User: The surface in question on acetone carboxylase has three parts: a helix with a greasy face, neighbouring strands carrying tryptophan and lysine, and loops that add more positive charge. The binder is a small bundle of helices. These are the two chains.

Target, acetone carboxylase (possibly one domain of it): MNFPGLSDTSSPSPSTPQCSAKGCRADAVWVLAWNNPKVHTPERRKTWLACEEHREHLSKFLGMRGFLKDVVRLTDWESSAADR
Starting binder: NYYEELLRFIPSIFVAFVDVRRGGDMDDEEFERLYRIFRRQGVSRRELRRILRIVRRMDEEEIPRVFERIARRSRSEDEFIRRLLRYFRRRLQ

Where do they meet?

Reply: Mostly along the binder's first two helices. On helix 1, Val15 lies against the target's Trp34, Trp48, Phe61 and Phe67, while Asp19 pairs with the target's Lys46. On helix 2, Glu30 faces His40, Arg44 and Lys46, and Arg33 and Leu34 cover Val39. Structures and verdicts alike come from computation: every statement about binding here rests on a predicted interface score, not a measurement.

User: Start on helix 2, with Arg33→His + Leu34→Val. Both old side chains rest on the target's Val39. Is this double mutant worth pursuing for binding?

Reply: No, it is predicted to bind far worse, so the parent sequence stays as it is. The model no longer places the binder with any confidence, which leaves no new contacts to read. Both mutations shorten the side chain, so cover over Val39 may be lost, but the pair can't be split into separate effects.

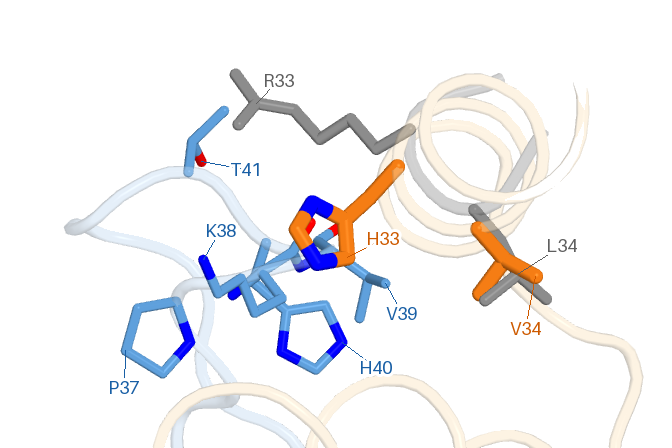
Arg33→His + Leu34→Val near target residues Pro37 to Thr41, with the old side chains in gray, the new ones in orange and the target in blue. Only one of the repeated predictions is pictured each time, with dashes for its possible hydrogen bonds; some don't hold up in repeat predictions, and the text doesn't count them.

User: Now Phe14→Leu, on helix 1. The phenylalanine packs against the target's Phe3 and Phe61. Would this mutation be a step backward for the binder?

Reply: No, a step forward, by the prediction, and Leu14 joins the parent sequence. Leucine keeps Phe61 and lets go of Phe3, while the binder's Arg33 gains a hydrogen bond to the backbone of His40. A smaller greasy side chain seems to be enough against Phe61, though the contacts don't fully account for the gain.

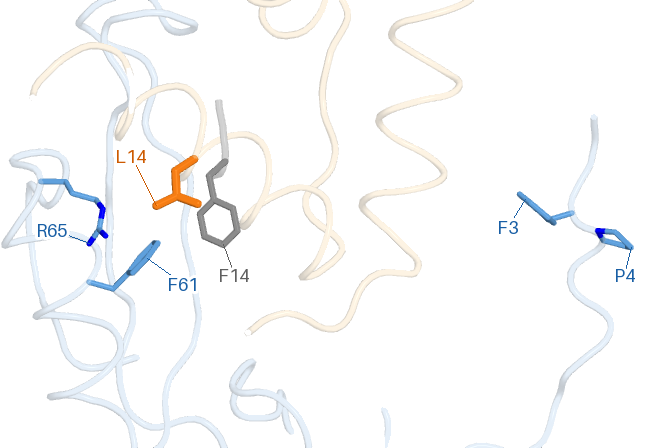
Phe14→Leu, with target residues Phe3, Pro4, Phe61 and Arg65.

User: With Leu14 in place, consider Arg22→Gln, near the end of helix 1. The arginine hydrogen-bonds to the backbone of the target's Ser20 and lies against Trp48. Suppose the mutation were present. Would this become a poorer binder of the target?

Reply: No, about as good as before, according to the model, so Arg22 stays in the parent sequence. Glutamine keeps both contacts, and the neighbouring Arg21 now touches the target's Lys22. The likely reading is that a polar side chain serves here without needing a positive charge.

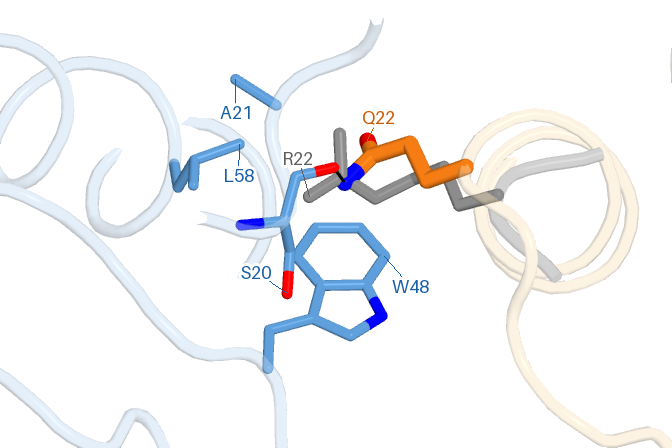
Arg22→Gln, with target residues Ser20, Ala21, Trp48 and Leu58.

User: What would you expect if Asp19→Met + Glu30→Arg were applied to the binder and then tested against the target? Asp19 touches Trp34, hydrogen-bonds to Trp48 and forms a salt bridge with Lys46. Glu30 touches and hydrogen-bonds to His40, and forms salt bridges with Arg44 and Lys46.

Reply: Expect weaker binding, on the computed ranking; neither mutation is kept. Met19 finds no lasting contact, Arg30 pairs with the target's Glu53 instead, and the whole binder sits differently. Two acids facing positive residues are gone, which probably costs attraction, but the double mutant doesn't show which loss matters more.

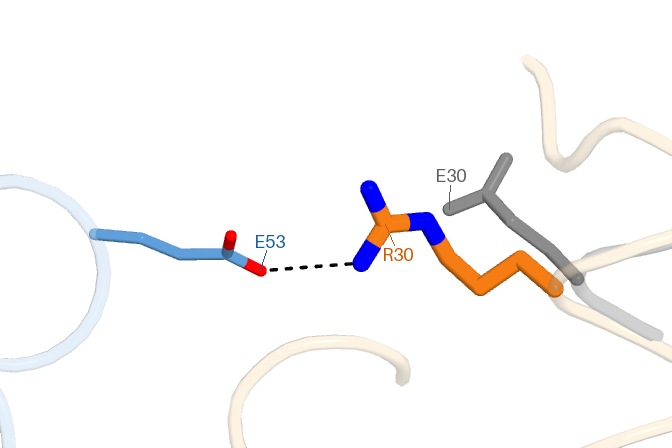
Glu30→Arg, with target residue Glu53.

User: Back to Leu34 on helix 2, which packs against the target's Val39. How would binding shift if the binder took on Leu34→Arg?

Reply: It would likely weaken, and by a large margin in the prediction, so Leu34 remains. The model finds no trustworthy placement for this mutant. Putting a charged side chain where a greasy one met valine is the probable problem.

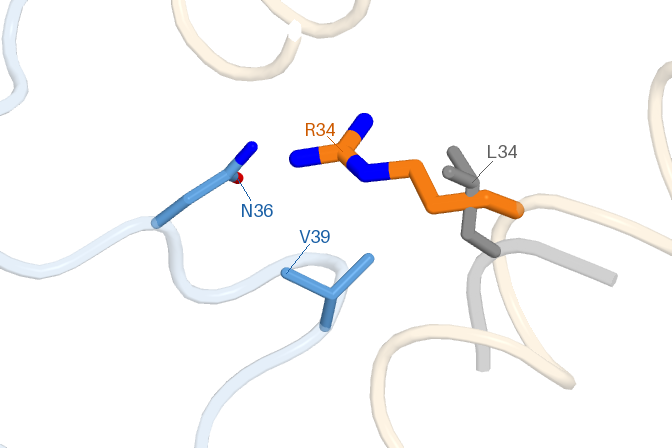
Leu34→Arg, with target residues Asn36 and Val39.

User: Val15 sits mid-helix 1, against the target's Trp34, Phe61 and Phe67. Is the Val15→Phe mutant worth pursuing for binding?

Reply: No, it is expected to bind far worse, and the valine stays. Again the predicted placement falls apart, so there are no contacts to compare. Phenylalanine is greasy too, which makes its extra size the likelier trouble.

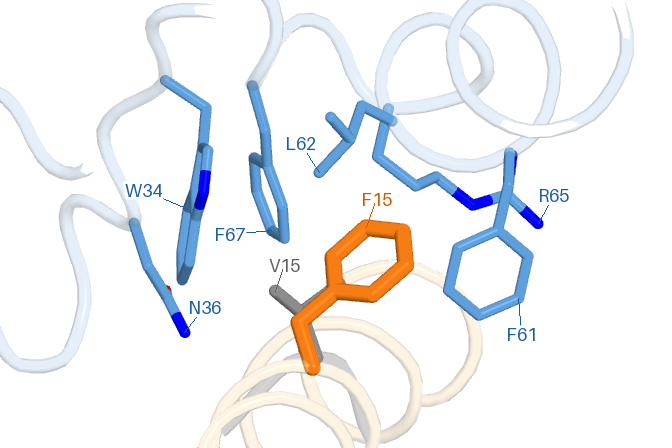
Val15→Phe, with target residues Trp34, Asn36, Phe61, Leu62, Arg65 and Phe67.

User: Its neighbour Ala16 only grazes the target's Asn36. Would Ala16→Arg be a step backward for this binder?

Reply: Yes, predicted binding worsens greatly, and Ala16 is retained. The mutant has no dependable modelled pose. Arginine is much bulkier than alanine and carries a charge, so one or both may be unwelcome at this spot.

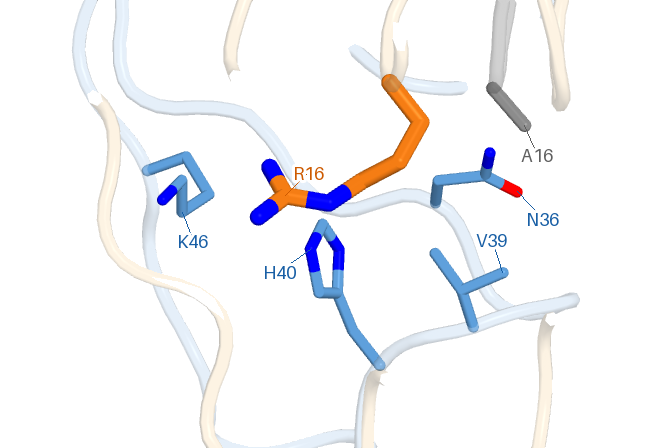
Ala16→Arg, with target residues Asn36, Val39, His40 and Lys46.

User: Take two helix 1 positions together: Arg8→Leu + Arg21→Ala. Neither arginine holds a steady contact with the target in the parent sequence. Suppose both mutations were present. Would this binder become a poorer one?

Reply: No, a better one, the model predicts, so Leu8 and Ala21 are carried forward. Leu8 still touches nothing steadily. Ala21 makes a backbone hydrogen bond to the target's Lys22, and the binder's Arg22 now also packs against Leu58. Removing Arg21's positive charge near Lys22 may ease repulsion, but the gain can't be assigned to either mutation alone.

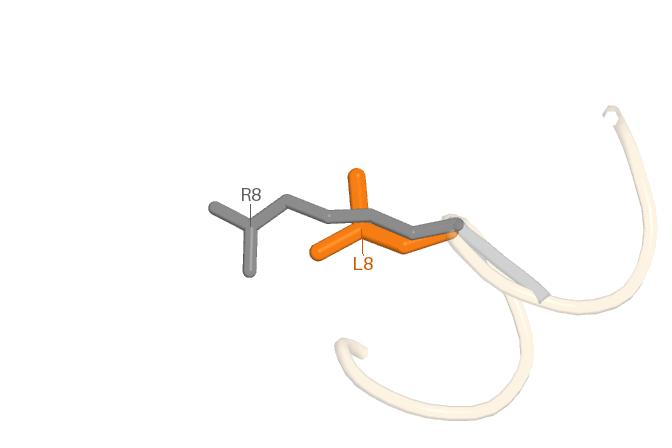
Arg8→Leu, with no target residue close enough to be drawn.

User: What would you expect if Asp19→Tyr were applied to this new parent sequence and then tested against the target? Asp19 touches Trp34 and Lys46, with a salt bridge to Lys46 and a hydrogen bond to Trp48.

Reply: Expect much weaker binding, if the prediction holds; Asp19 stays. Tyr19 does lie against Trp34, Lys46 and Trp48, but the salt bridge and the hydrogen bond are gone. Nearby, Val18 loses Trp48 and Arg22 loses Ser20. Tyrosine is neutral, so it probably can't replace the aspartate's pull on Lys46.

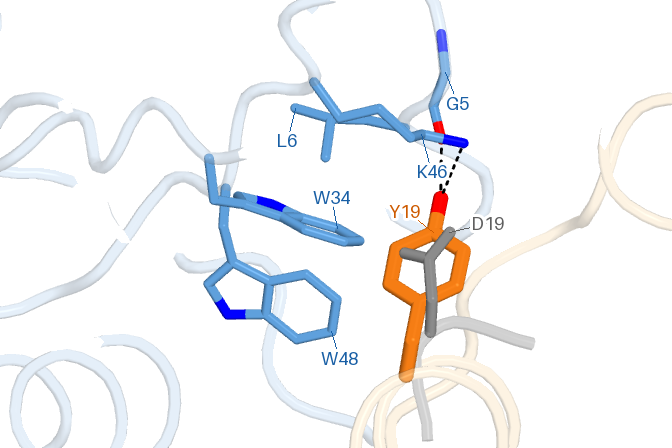
Asp19→Tyr, with target residues Gly5, Leu6, Trp34, Lys46 and Trp48.

User: Next, the loop after helix 1 and the start of helix 2: Met26→His + Glu29→Asp. Met26 brushes the target's Lys46, and Glu29 brushes Val39. How would binding shift if the binder took on both?

Reply: It would likely weaken, with a large predicted drop, so neither is adopted. His26 and Asp29 both lack steady contacts. Elsewhere, Asp19 no longer packs against Lys46, and Arg22 loses its contacts with Ser20. Those losses fit a poorer interface, but they don't explain why such marginal positions matter so much, or which mutation is responsible.

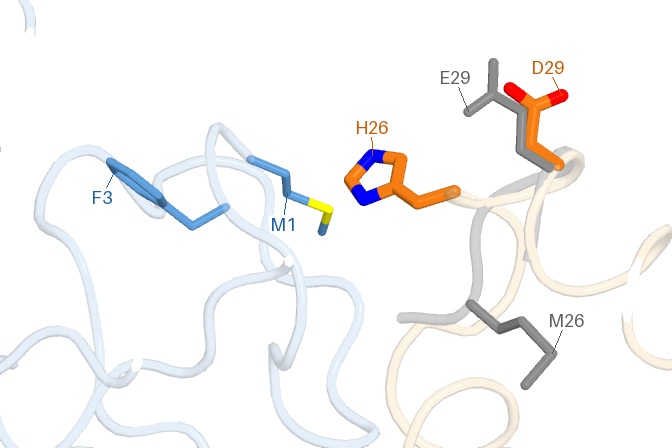
Met26→His + Glu29→Asp, with target residues Met1 and Phe3.

User: Ser12, on helix 1, hydrogen-bonds to the target's Asn36 through both its backbone and its side chain, and rests on Lys38. Is the Ser12→Leu mutant worth pursuing for binding?

Reply: No, it is predicted to bind far worse, and the serine is kept. Oddly, contacts increase: Leu12 keeps the backbone hydrogen bond and packs against Pro37, Lys38 and Phe67. The binder's Ile37 also reaches Lys38, and its Asp59 pairs with Lys22. The contacts don't explain the drop; a side chain too large and greasy for this spot is a reasonable guess.

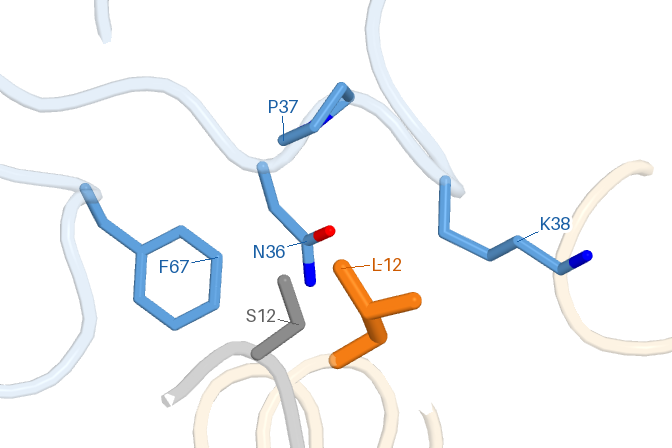
Ser12→Leu, with target residues Asn36, Pro37, Lys38 and Phe67.

User: That Ile37, on helix 2, only skims the target's Lys38 in the parent sequence. Would Ile37→Glu be a step backward for this binder?

Reply: No, more like standing still in the computed ranking, so Ile37 stays. Glu37 packs against Lys38 and forms a salt bridge with it, as opposite charges would suggest. Arg22 also bonds to the backbone of Ser20, and Asp59 pairs with Lys22. Why these additions bring no predicted gain isn't clear from the contacts.

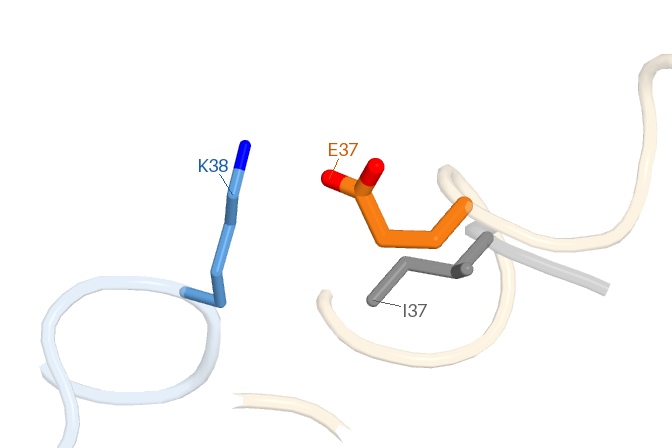
Ile37→Glu, with target residue Lys38.

User: Glu29→Asp appeared earlier alongside a change at Met26. Now take it alone, with Glu29 lightly touching the target's Val39. Suppose it were present. Would this become a poorer binder?

Reply: No, about as good as before, by the model's estimate, and Glu29 remains in the parent sequence. Asp29 touches Val39 just as lightly, although Asp19 loses its packing on Lys46. The charge is unchanged and the side chain only slightly shorter, which probably explains the small effect. It also shifts suspicion for the earlier double mutant's drop towards His26, or towards the combination.

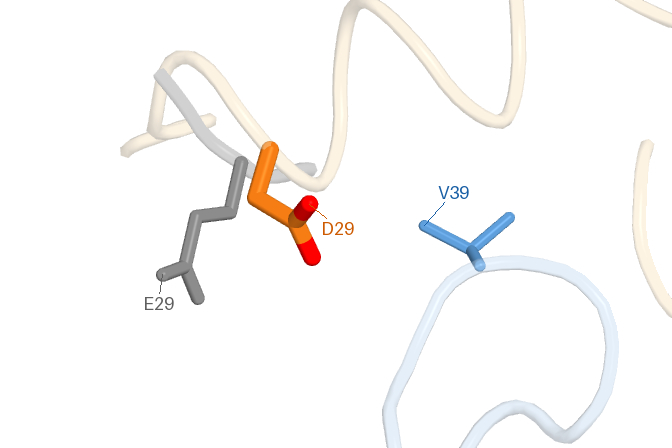
Glu29→Asp, with target residue Val39.

User: What would you expect if Ala16→Pro were applied to the binder and then tested against the target? The alanine still does little more than graze Asn36.

Reply: Expect far weaker binding, likely, and Ala16 stays. The model can't settle on a pose. Proline tends to disrupt a helix when placed in its middle, so the damage is probably to the binder's own shape rather than to a contact.

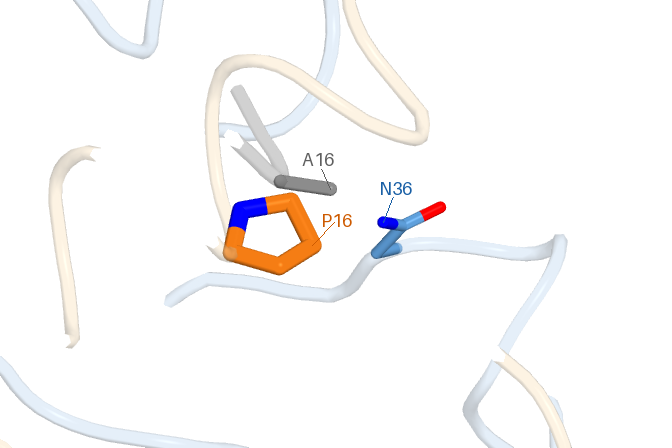
Ala16→Pro, with target residue Asn36.

User: Over on helix 4, the binder's Pro64 lightly touches the target's Phe61. How would binding shift if the binder took on Pro64→Trp?

Reply: It would likely weaken, the ranking suggests, so Pro64 is retained. Trp64 packs against the target's Phe61 and Met64. Leu7 gains a backbone hydrogen bond to Arg65, Ser12 reaches Phe67, and Arg22 bonds to the backbone of Ser20, while Asp19 stops packing on Lys46. The contacts don't account for the result; perhaps the bulky ring is awkward to fit.

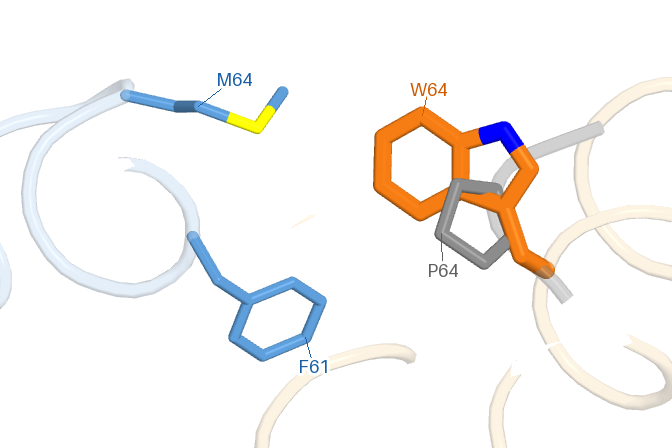
Pro64→Trp, with target residues Phe61 and Met64.

User: Pro11, near the start of the helix 1 interface, packs against the target's Phe67. Is the Pro11→Asn mutant worth pursuing for binding?

Reply: Yes, it is predicted to bind better, and Asn11 enters the parent sequence. Asparagine touches Arg65 and hydrogen-bonds to it, giving up Phe67. Around it, Leu8 now packs against Lys38, and Leu14 against Arg65. A polar side chain probably suits the charged arginine better than proline does.

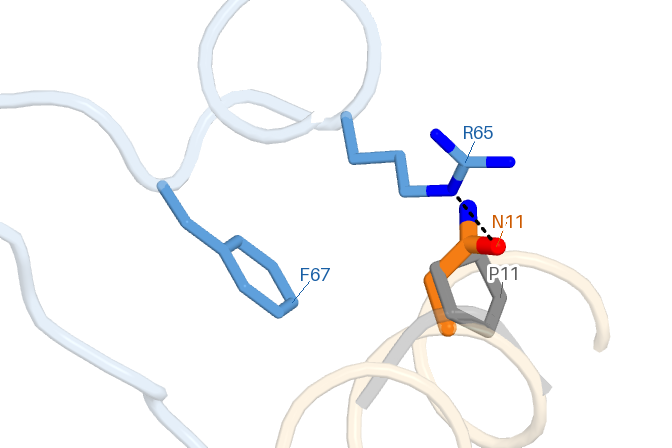
Pro11→Asn, with target residues Arg65 and Phe67.

User: Return to Ser12, with its backbone and side-chain hydrogen bonds to Asn36 and its contact with Lys38. Would Ser12→Thr be a step backward for this binder?

Reply: No, roughly level in the prediction, so Ser12 stays. Thr12 keeps only the backbone hydrogen bond, while Arg33 gains one to the backbone of His40. Threonine is still small and polar, which may be why it is tolerated. The serine's side-chain bond therefore doesn't look decisive, and leucine's size and greasiness remain the better suspects for its failure.

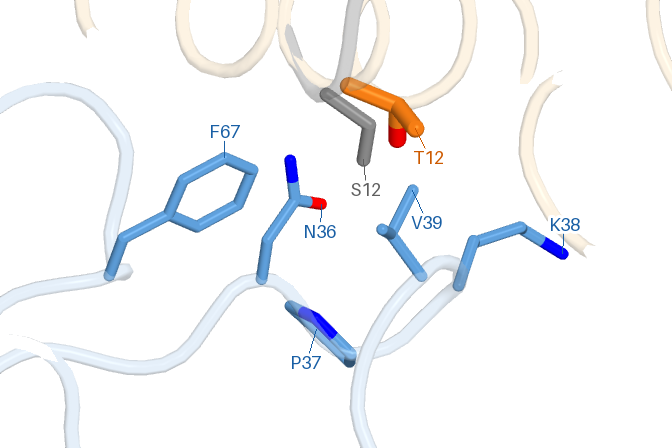
Ser12→Thr, with target residues Asn36, Pro37, Lys38, Val39 and Phe67.

User: And Arg22→Gln once more, now that Leu8, Asn11, Leu14 and Ala21 are in place. Here Arg22 touches the target's Ser20, Trp48 and Leu58, and hydrogen-bonds to Ser20. Suppose the mutation were present. Would this become a poorer binder?

Reply: No, a better one, on the model's ranking, and Gln22 is taken up. It packs against Trp48 and hydrogen-bonds to it, but gives up Ser20 and Leu58, and Asp19 loses its packing on Lys46. Fewer contacts with a better ranking isn't something the contacts explain. The same mutation was neutral earlier, so its value seems to depend on the surrounding sequence.

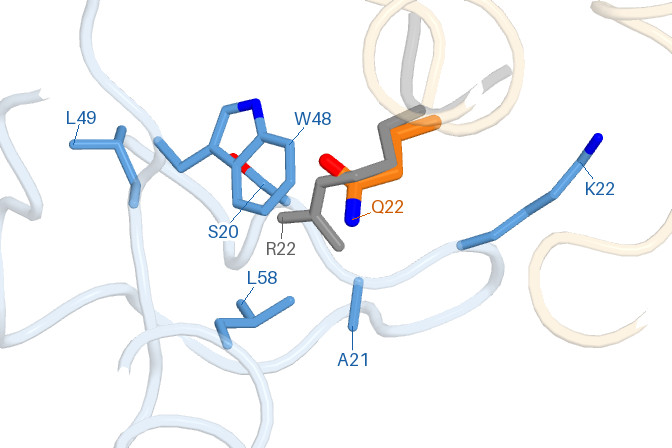
Arg22→Gln, with target residues Ser20, Ala21, Lys22, Trp48, Leu49 and Leu58.

User: Which sequence stands as the overall best?

Reply: The one carrying Arg8→Leu, Pro11→Asn, Phe14→Leu, Arg21→Ala and Arg22→Gln. It is predicted to bind far better than the starting design, with a confidently modelled interface.

Best binder: NYYEELLLFINSILVAFVDVAQGGDMDDEEFERLYRIFRRQGVSRRELRRILRIVRRMDEEEIPRVFERIARRSRSEDEFIRRLLRYFRRRLQ

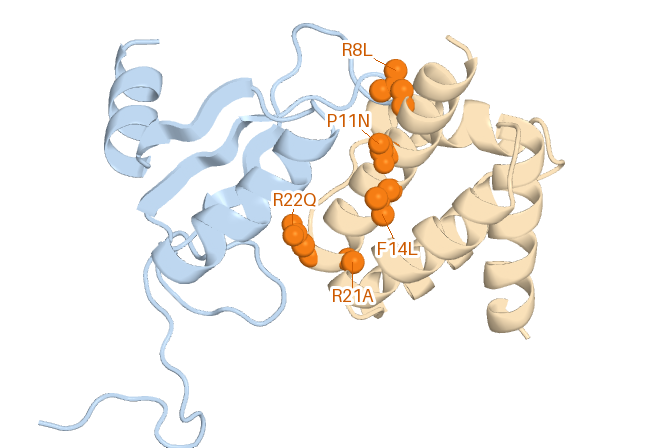
The whole final complex, with the target in pale blue, the binder in pale orange and the side chains that differ from the start as orange spheres.

User: So what does this target want from a binder?

Reply: The predictions favor a helix 1 that fits closely without bulk. Val15 meets Trp34, Phe61 and Phe67, and phenylalanine there is predicted to be far worse. Leu14 is enough for Phe61. Ala16 should stay small and helix-friendly, since both arginine and proline fare very badly. Position 12 accepts serine or threonine beside Asn36, but not leucine.

Polar and charged side chains belong where the target offers partners. Asn11 suits Arg65, and Gln22 suits Trp48, at least in the final setting. Asp19 should keep its acid for Lys46: tyrosine alone costs a lot. Glu30 faces His40, Arg44 and Lys46, and looks worth keeping, though it was only changed together with Asp19.

On helix 2, position 34 wants a greasy side chain against Val39, and arginine there is strongly disfavored. Arg33 also covers Val39, but its own importance is untested, because it changed only alongside Leu34. Around Lys22, the gain that came with Ala21 hints that extra positive charge is best avoided, though Leu8 arrived in the same step.

Finally, added contact is no guarantee of a better prediction. Leucine at position 12 and tryptophan at position 64 both touch more of the target and rank lower, while a new salt bridge from position 37 to Lys38 changes little. The predictions favor small, well-matched side chains over simply filling more surface.